# A minibinder against a Rhodobacterales thioesterase domain

Our target is a thioesterase domain-containing protein from Rhodobacterales, possibly just one domain of the full protein: MTTRAAYPAFVALQTRWSDNDEYGHMNNAAYYQLFDTAVSNWQQDNGLIIRGPNATRFVVVENGCKYHRETGYPHPLQIGLRIPHIGRSSVRFDLGLFQDDQDTPCATGFFAMVHVGDTGQSAPLPDPVRAIFQRLATPA

Our starting design is a minibinder of 93 residues: SEEEEEERDLYYENLADVLKFQSPKISFGMVLAFFNQERLKYEVDDYKTKALIAKKLKEKVEKAKNKKIDPKKLVDDFMKEVEAEGLVKLKAQ

Co-folded model of the target and the binder:
């Protein structure tokens, strides 16, 4: 059962006028942008360098989103994060998008990512990076 | 299990390997995008089989890197090949 309790961490994000379609509902692309921003913000806030020459680089190899309830601008949103999988080179984030104090998510999503080296090859997660991801580790 | 987590990691690594190839004639980012869309039409039960499928996709992409092939056609043909091999089954309507 997916509720707020499934997520060890939350990132608060604001919605924007442009997140909504002409009918007042959040467009599908905005969900992925909000989830991607939440993962990036969490990573930076926890000490990962995600941009520049010293960044730990990832490629997204799989993602998805399920829509459960309408949301959008101007509601403030909270995005719950958990990591059900940490592999040699890969990590999967599961995400829940919550409005107000609702305990069930408006949307759920996931990003599966692989750490890549200088030539684009998969590479082991560095030990410090693995330790950071362990903070969000959950059963699969 | 530890074995299942290793198979899951291999699946993701094989998909990432699709993106490491470069070609002026075909976008491998589009190949991966079409694959992720088309595979949702099929059932596959375990990460061992998924990892094998992703390895086969990587091999097909490697052979196609110097050819002028439409990414959607490449993926459509690939899915038919893996179905014919019994690795996936179309979902019931």
């Amino acid at each position: 059962m997916t509720t707020r309790a499934a997520y060890p961490a939350f990132v608060a994000l604001q919605t924007r006028w442009s997140d909504n379609d002409e009918y007042g509902h959040m467009n599908n692309a905005a969900y992925y942008q909000l989830f991607d921003t939440a993962v990036s913000n969490w990573q930076q806030d926890n000490g990962l360098i995600i941009r520049g020459p010293n960044a730990t680089r990832f490629v997204v190899v799989e993602n998805g989103c399920k829509y459960h309830r309408e949301t959008g601008y101007p509601h403030p949103l909270q995005i719950g994060l958990r990591i059900p999988h940490i592999g040699r080179s890969s990590v999967r984030f599961d995400l829940g998008l919550f409005q107000d104090d609702q305990d069930t998510p408006c949307a759920t999503g996931f990003f599966a990512m692989v750490h890549v080296g200088d030539t684009g090859q998969s590479a082991p997660l560095p030990d410090p990076v693995r330790a950071i991801f362990q903070r969000l580790a959950t059963p699969a | 299990s530890e074995e299942e987590e290793e198979e899951r990691d291999l699946y993701y690594e094989n998909l990432a390997d699709v993106l490491k190839f470069q070609s002026p004639k075909i976008s491998f980012g589009m190949v991966l995008a079409f694959f992720n869309q088309e595979r949702l039409k099929y059932e596959v039960d375990d990460y061992k089989t998924k990892a094998l499928i992703a390895k086969k996709l990587k091999e097909k992409v490697e052979k196609a890197k110097n050819k002028k092939i439409d990414p959607k056609k490449l993926v459509d043909d690939f899915m038919k090949e893996v179905e014919a091999e019994g690795l996936v089954k179309l979902k019931a309507q």

The structures and outcomes we will see all come from computer prediction, and nothing has been measured at the bench.

On the target, the site takes in strand residues V59, V60, V61, E62, S90, R92, A112 and V114, along with loop residues H85 through S89 and G120 through S122. It offers a nonpolar patch of valines and alanine, an acid at E62, and a polar region with serines and arginines.

The binder meets this surface with two helices. Helix 1 brings D9 and E13 to the loop around the target's R88, while Y12, L15, A16 and L19 lie against the nonpolar patch. Helix 2 brings L32, N36 and R39 to the target's V61 and E62. We compare each mutant with the parent sequence, meaning the best design up to that point.

## Helix 1, along the loops and the valine patch

We begin with E13H. The binder's E13 forms a salt bridge with the target's R88, hydrogen bonds to S89, and packs against S89 and S122. This mutant ranks worse than the parent sequence. The histidine packs on S122 and hydrogen bonds to it, but no longer engages R88 or S89. That exchange may be a poor one, though we cannot assume that the missing salt bridge is itself the cause.

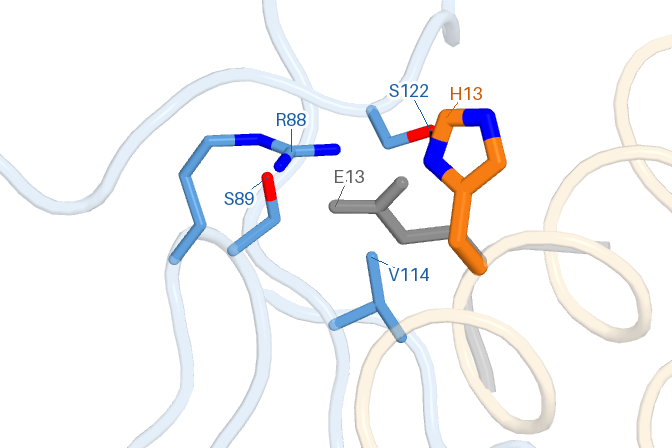
E13H beside the target's R88, S89, V114 and S122, with the old side chain in gray, the new one in orange and target residues in blue. Here and below, any dashes link polar atoms that lie close in one sampled model; the text follows the consensus of the predictions, so the two can differ.

Now take L15E, where the original leucine rests on the target's V61. The mutation is predicted to weaken binding greatly. No reliable pose emerges, so we have no new contacts to inspect. A plausible reason is that a carboxylate pressed against valine gives up water and finds no polar partner in return.

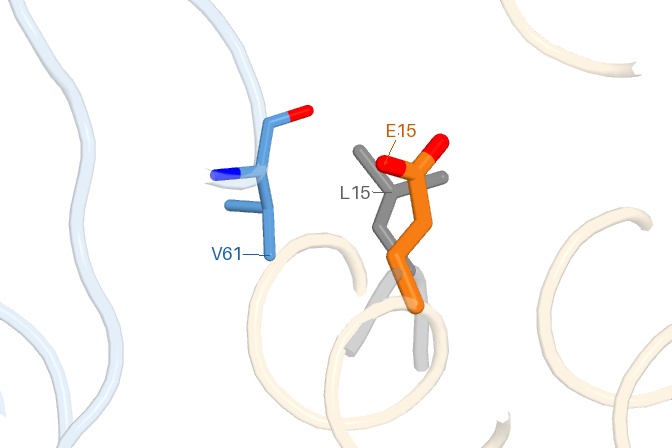
L15E, shown with the target's V61.

Farther along the helix is K20N, at a lysine that only grazes the target's G120. The ranking hardly moves. Asparagine packs against G120, and elsewhere the binder's R8 no longer sits close to the like-charged R92 of the target. Neither change registers in the outcome, which suggests that position 20 is peripheral.

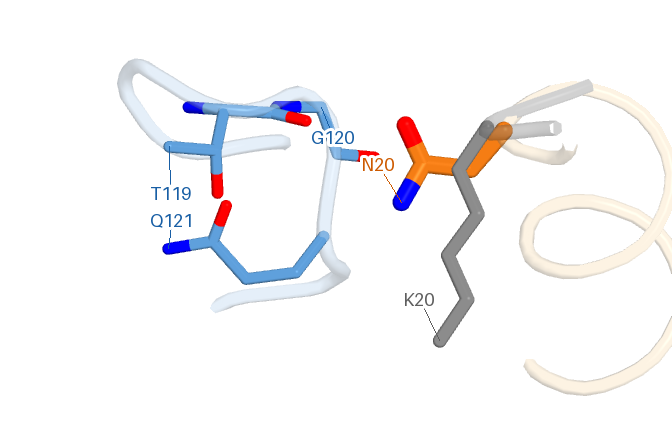
K20N near the target's T119, G120 and Q121.

With L15F we return to the leucine on the target's V61. The calculation strongly disfavors this mutant. Phenylalanine still packs on V61, but contacts shift along the helix. The binder's D9 loses its packing on G87 and its hydrogen bond to the S89 backbone. Meanwhile its E6 gains a salt bridge with R88, its D17 gains hydrogen bonds to S122, and its R8 moves away from R92. Perhaps the larger ring changes how the helix sits. Taken with L15E, this suggests that the position needs both nonpolar character and the right shape.

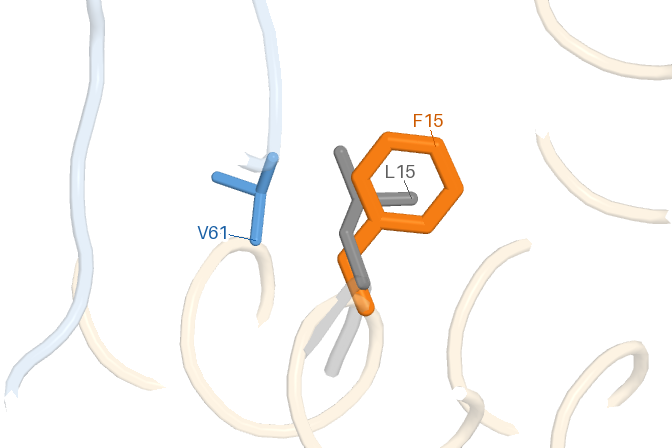
L15F, shown with the target's V61.

E13F puts a ring in place of the glutamate that contacts the target's R88, S89 and S122. Predicted binding is essentially unchanged. Phenylalanine keeps only the packing on S122. The binder's R8 gains a hydrogen bond to H85, while D9 loses its contact with G87 and its bonds to the backbone of S89 and S90. Histidine and phenylalanine both give up the R88 salt bridge, yet only histidine ranks worse. The bridge therefore seems dispensable, and the contacts do not settle why the two rings differ.

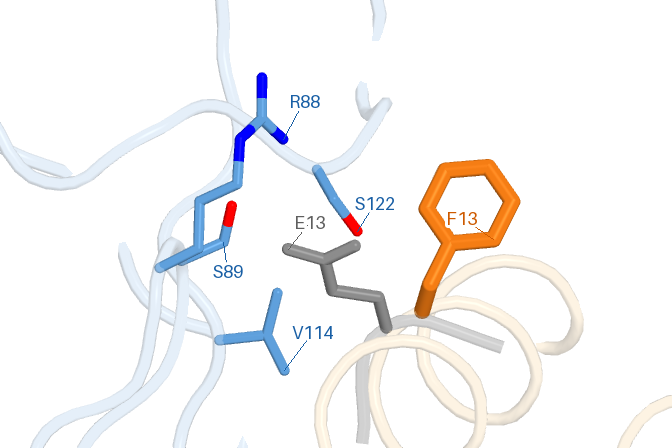
E13F among the target's R88, S89, V114 and S122.

## Both helices, around V61 and E62

On helix 2, L32V shortens another leucine that packs against the target's V61. This mutant ranks about level with the parent sequence. Valine scarcely reaches V61, and at the target's E62, the hydrogen bond from Y11 and the packing from R39 both disappear. Close packing from position 32 appears to be optional, even though it faces the same valine as L15.

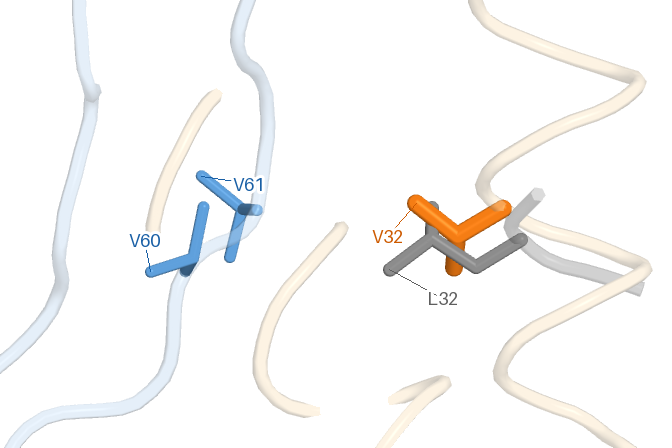
L32V next to the target's V60 and V61.

R39E reverses a charge on the same helix. The binder's R39 packs against the target's E62 and makes a salt bridge with it. The reversal is predicted to destabilize the complex. We now have two carboxylates close together, and Y11 also loses its hydrogen bond to E62. Repulsion between the acids is the likely explanation.

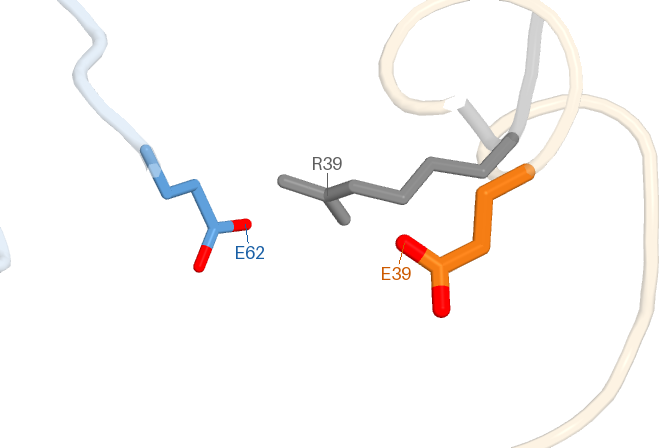
R39E, shown with the target's E62.

From helix 1, the binder's Y11 hydrogen bonds to that same E62, and the next mutation is Y11K. It ranks far worse. Lysine could in principle pair with the acid, but the calculation finds no trustworthy arrangement for the complex. Something about tyrosine, possibly its ring, may matter more here than a complementary charge.

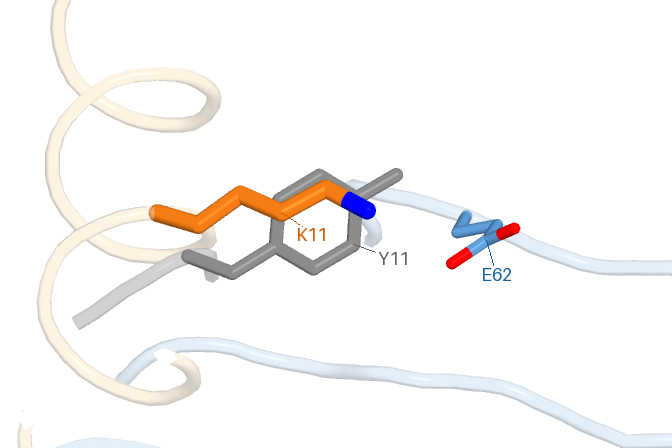
Y11K, shown with the target's E62.

Y11R replaces the tyrosine and its hydrogen bond to E62 with the other strongly basic side chain. Binding is predicted to diminish sharply. Arginine does form a salt bridge with E62, but the binder's D9 loses its bonds to the backbone of S89 and S90, and R8 moves away from R92. E13F loses those same D9 bonds with no penalty, so they are unlikely to be the whole explanation. More likely, neither flexible cation can replace the fit of the aromatic ring.

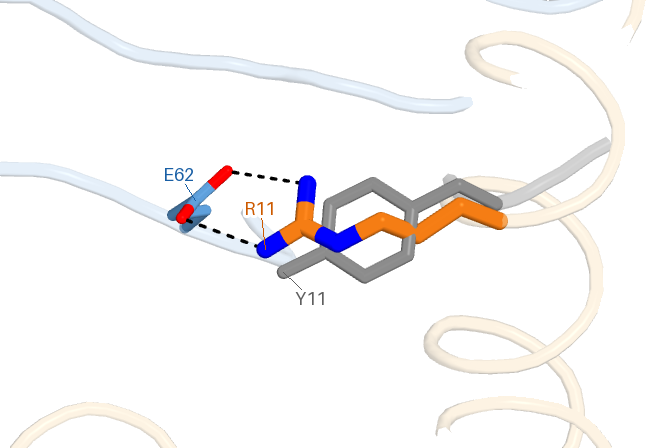
Y11R, shown with the target's E62.

Back on helix 2, R39Q puts a neutral amide in place of the arginine that packs and pairs with the target's E62. The calculation has no real preference between them. Glutamine hydrogen bonds to E62, which is apparently enough to stand in for arginine. So a positive charge is not required here, even though a negative one is disfavored.

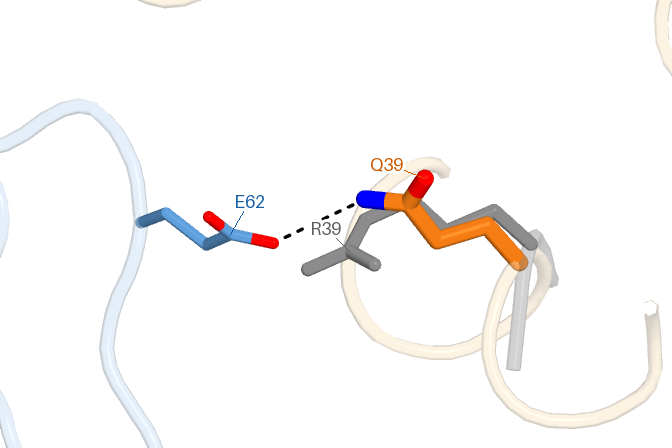
R39Q, shown with the target's E62.

R39K swaps that arginine, with its salt bridge and packing on E62, for lysine. This mutant is predicted to strengthen binding. Lysine keeps the salt bridge without the packing, and Y11 loses its hydrogen bond to E62. The smaller charged group may pair with the acid more comfortably, although the contacts alone do not explain the gain. We carry R39K forward as the new parent sequence.

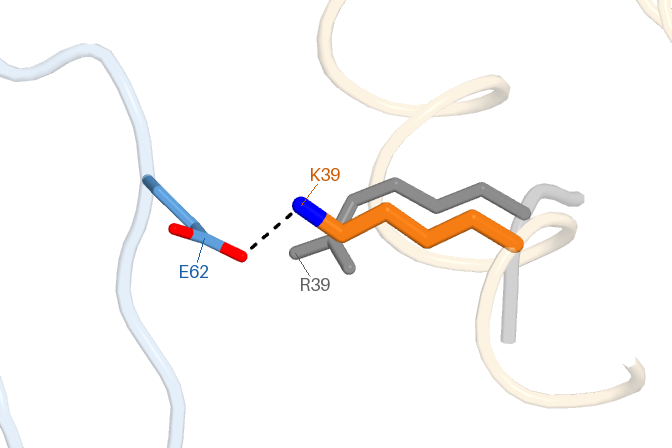
R39K, shown with the target's E62.

## The edge near G120

In this background we revisit K20N, where the lysine still just brushes the target's G120. Once more, the ranking stays about where it is. Asparagine again packs on G120. The same result in two backgrounds supports the idea that this contact contributes little, and the parent sequence keeps K20.

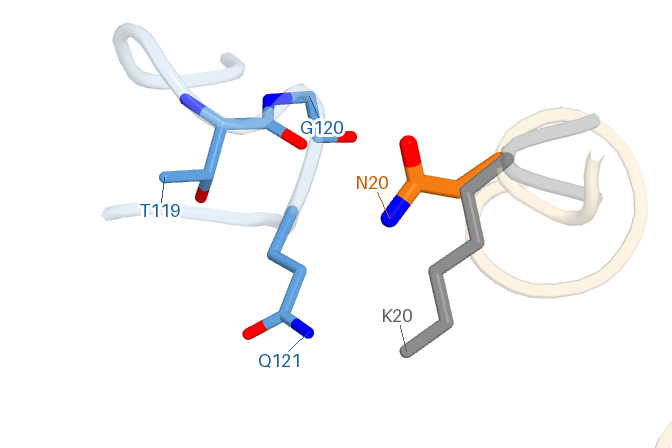
K20N in the R39K background, near the target's T119, G120 and Q121.

## The strand carrying V61 and E62

Consider N36Y, on helix 2. In the current parent sequence, N36 hydrogen bonds to the backbone of the target's V61 and packs against E62. The mutation is predicted to destabilize the complex severely. Tyrosine makes both of the same kinds of contact, and Y11 even gains packing and a hydrogen bond with E62, but the binder's L32 comes off V61. Since L32V loosens that contact without penalty, this loss is probably a symptom. The bulky ring may hold helix 2 away from the strand, where a compact amide lets it sit close.

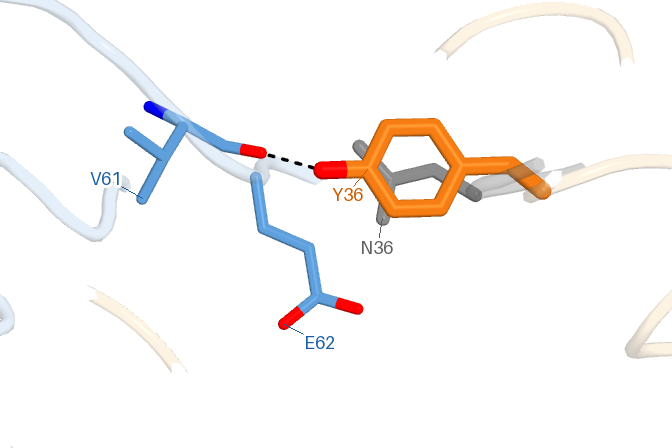
N36Y beside the target's V61 and E62.

We also revisit Y11R, now that K39 is present and the tyrosine makes only glancing contact with the target's E62. It is again heavily disfavored by the calculation. As before, arginine forms a salt bridge with E62 while D9 loses its bonds to the backbone of S89 and S90. This time there is no tyrosine hydrogen bond to lose, which points more firmly toward the ring itself, perhaps through its shape or its packing within the binder.

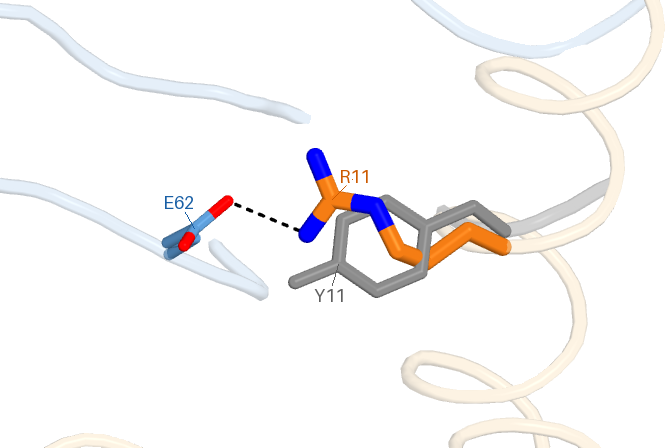
Y11R in the R39K background, shown with the target's E62.

## The loop from H85 to S89

R8E reverses a charge early in helix 1. The binder's R8 packs against the target's H85, and in the starting design it also lies near R92. The mutant ranks better than the parent sequence. Glutamate keeps the packing on H85 and adds a hydrogen bond to it, while N36 loses its packing on E62. An acid plausibly suits this region, since it can accept a hydrogen bond from histidine and avoids putting positive charge near R92. R8E joins R39K in the parent sequence.

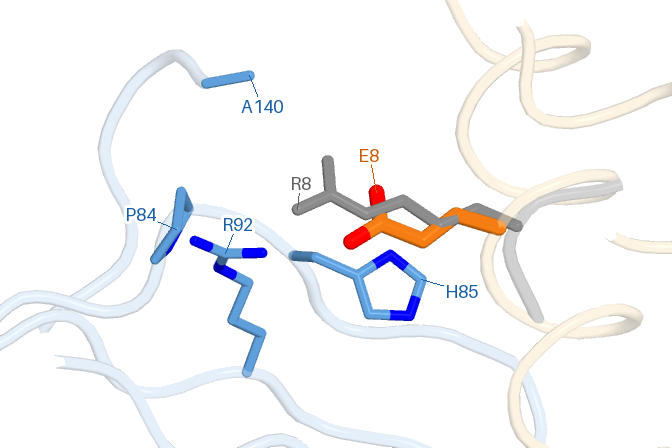
R8E with the target's P84, H85, R92 and A140.

Next door is D9Y. The binder's D9 packs against the target's G87 and R88, and hydrogen bonds to the backbone of R88, S89 and S90 as well as the S90 side chain. The mutation is predicted to diminish binding drastically. Tyrosine makes only faint contact with R88. The binder's Y12 also loses its packing on H85 and E13 loses its salt bridge with R88, although N36 regains contact with E62. A small carboxylate can nestle among the backbone NH groups of a loop, and a large ring probably cannot fit the same space. We keep D9.

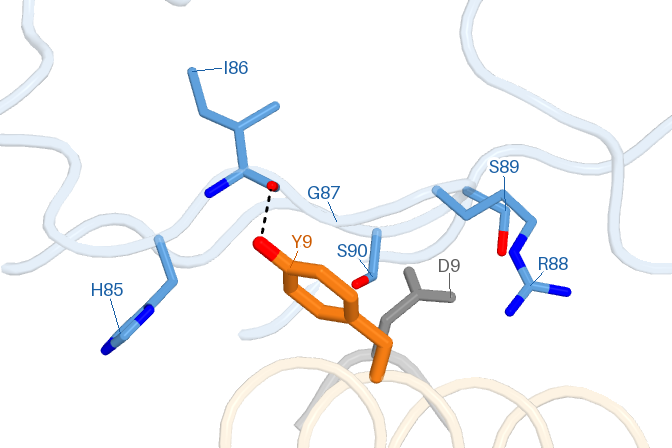
D9Y alongside the target's H85, I86, G87, R88, S89 and S90.

## The complex as a whole

The best design overall carries R8E/R39K: SEEEEEEEDLYYENLADVLKFQSPKISFGMVLAFFNQEKLKYEVDDYKTKALIAKKLKEKVEKAKNKKIDPKKLVDDFMKEVEAEGLVKLKAQ

It ranks far better than the starting design, and its interface is predicted with confidence.

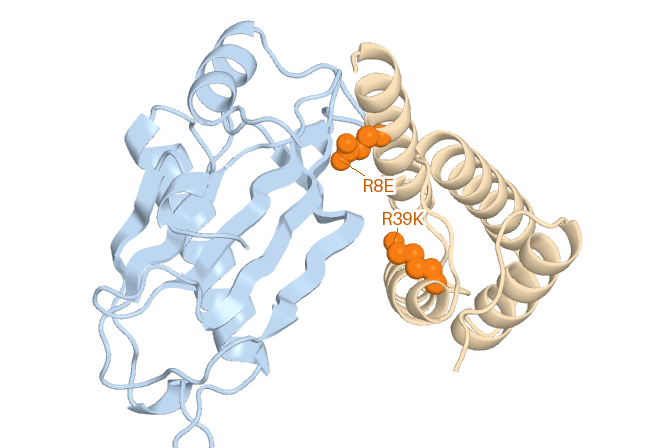
The whole final complex, with the target in pale blue, the binder in pale orange and the side chains changed by R8E/R39K as orange spheres.

So what does this target want from a binder? Along its H85 to S90 stretch, the predictions favor acids: aspartate at binder position 9 to engage the backbone, and glutamate at position 8 to meet H85. Position 13 accepts glutamate or phenylalanine, while histidine is disfavored.

On the valine patch, they favor leucine at position 15 over either an acid or a larger ring. The binder's Y12, A16 and L19 also pack on this patch, though no mutant tests them. Position 32 tolerates valine, and position 20 takes lysine or asparagine equally well.

Around the target's V61 and E62, the predictions favor tyrosine at position 11, a compact asparagine at 36 and lysine at 39, where arginine and glutamine are acceptable alternatives. They argue against an acid at 39, a cation at 11, and bulky aromatic side chains at 9, 15 or 36.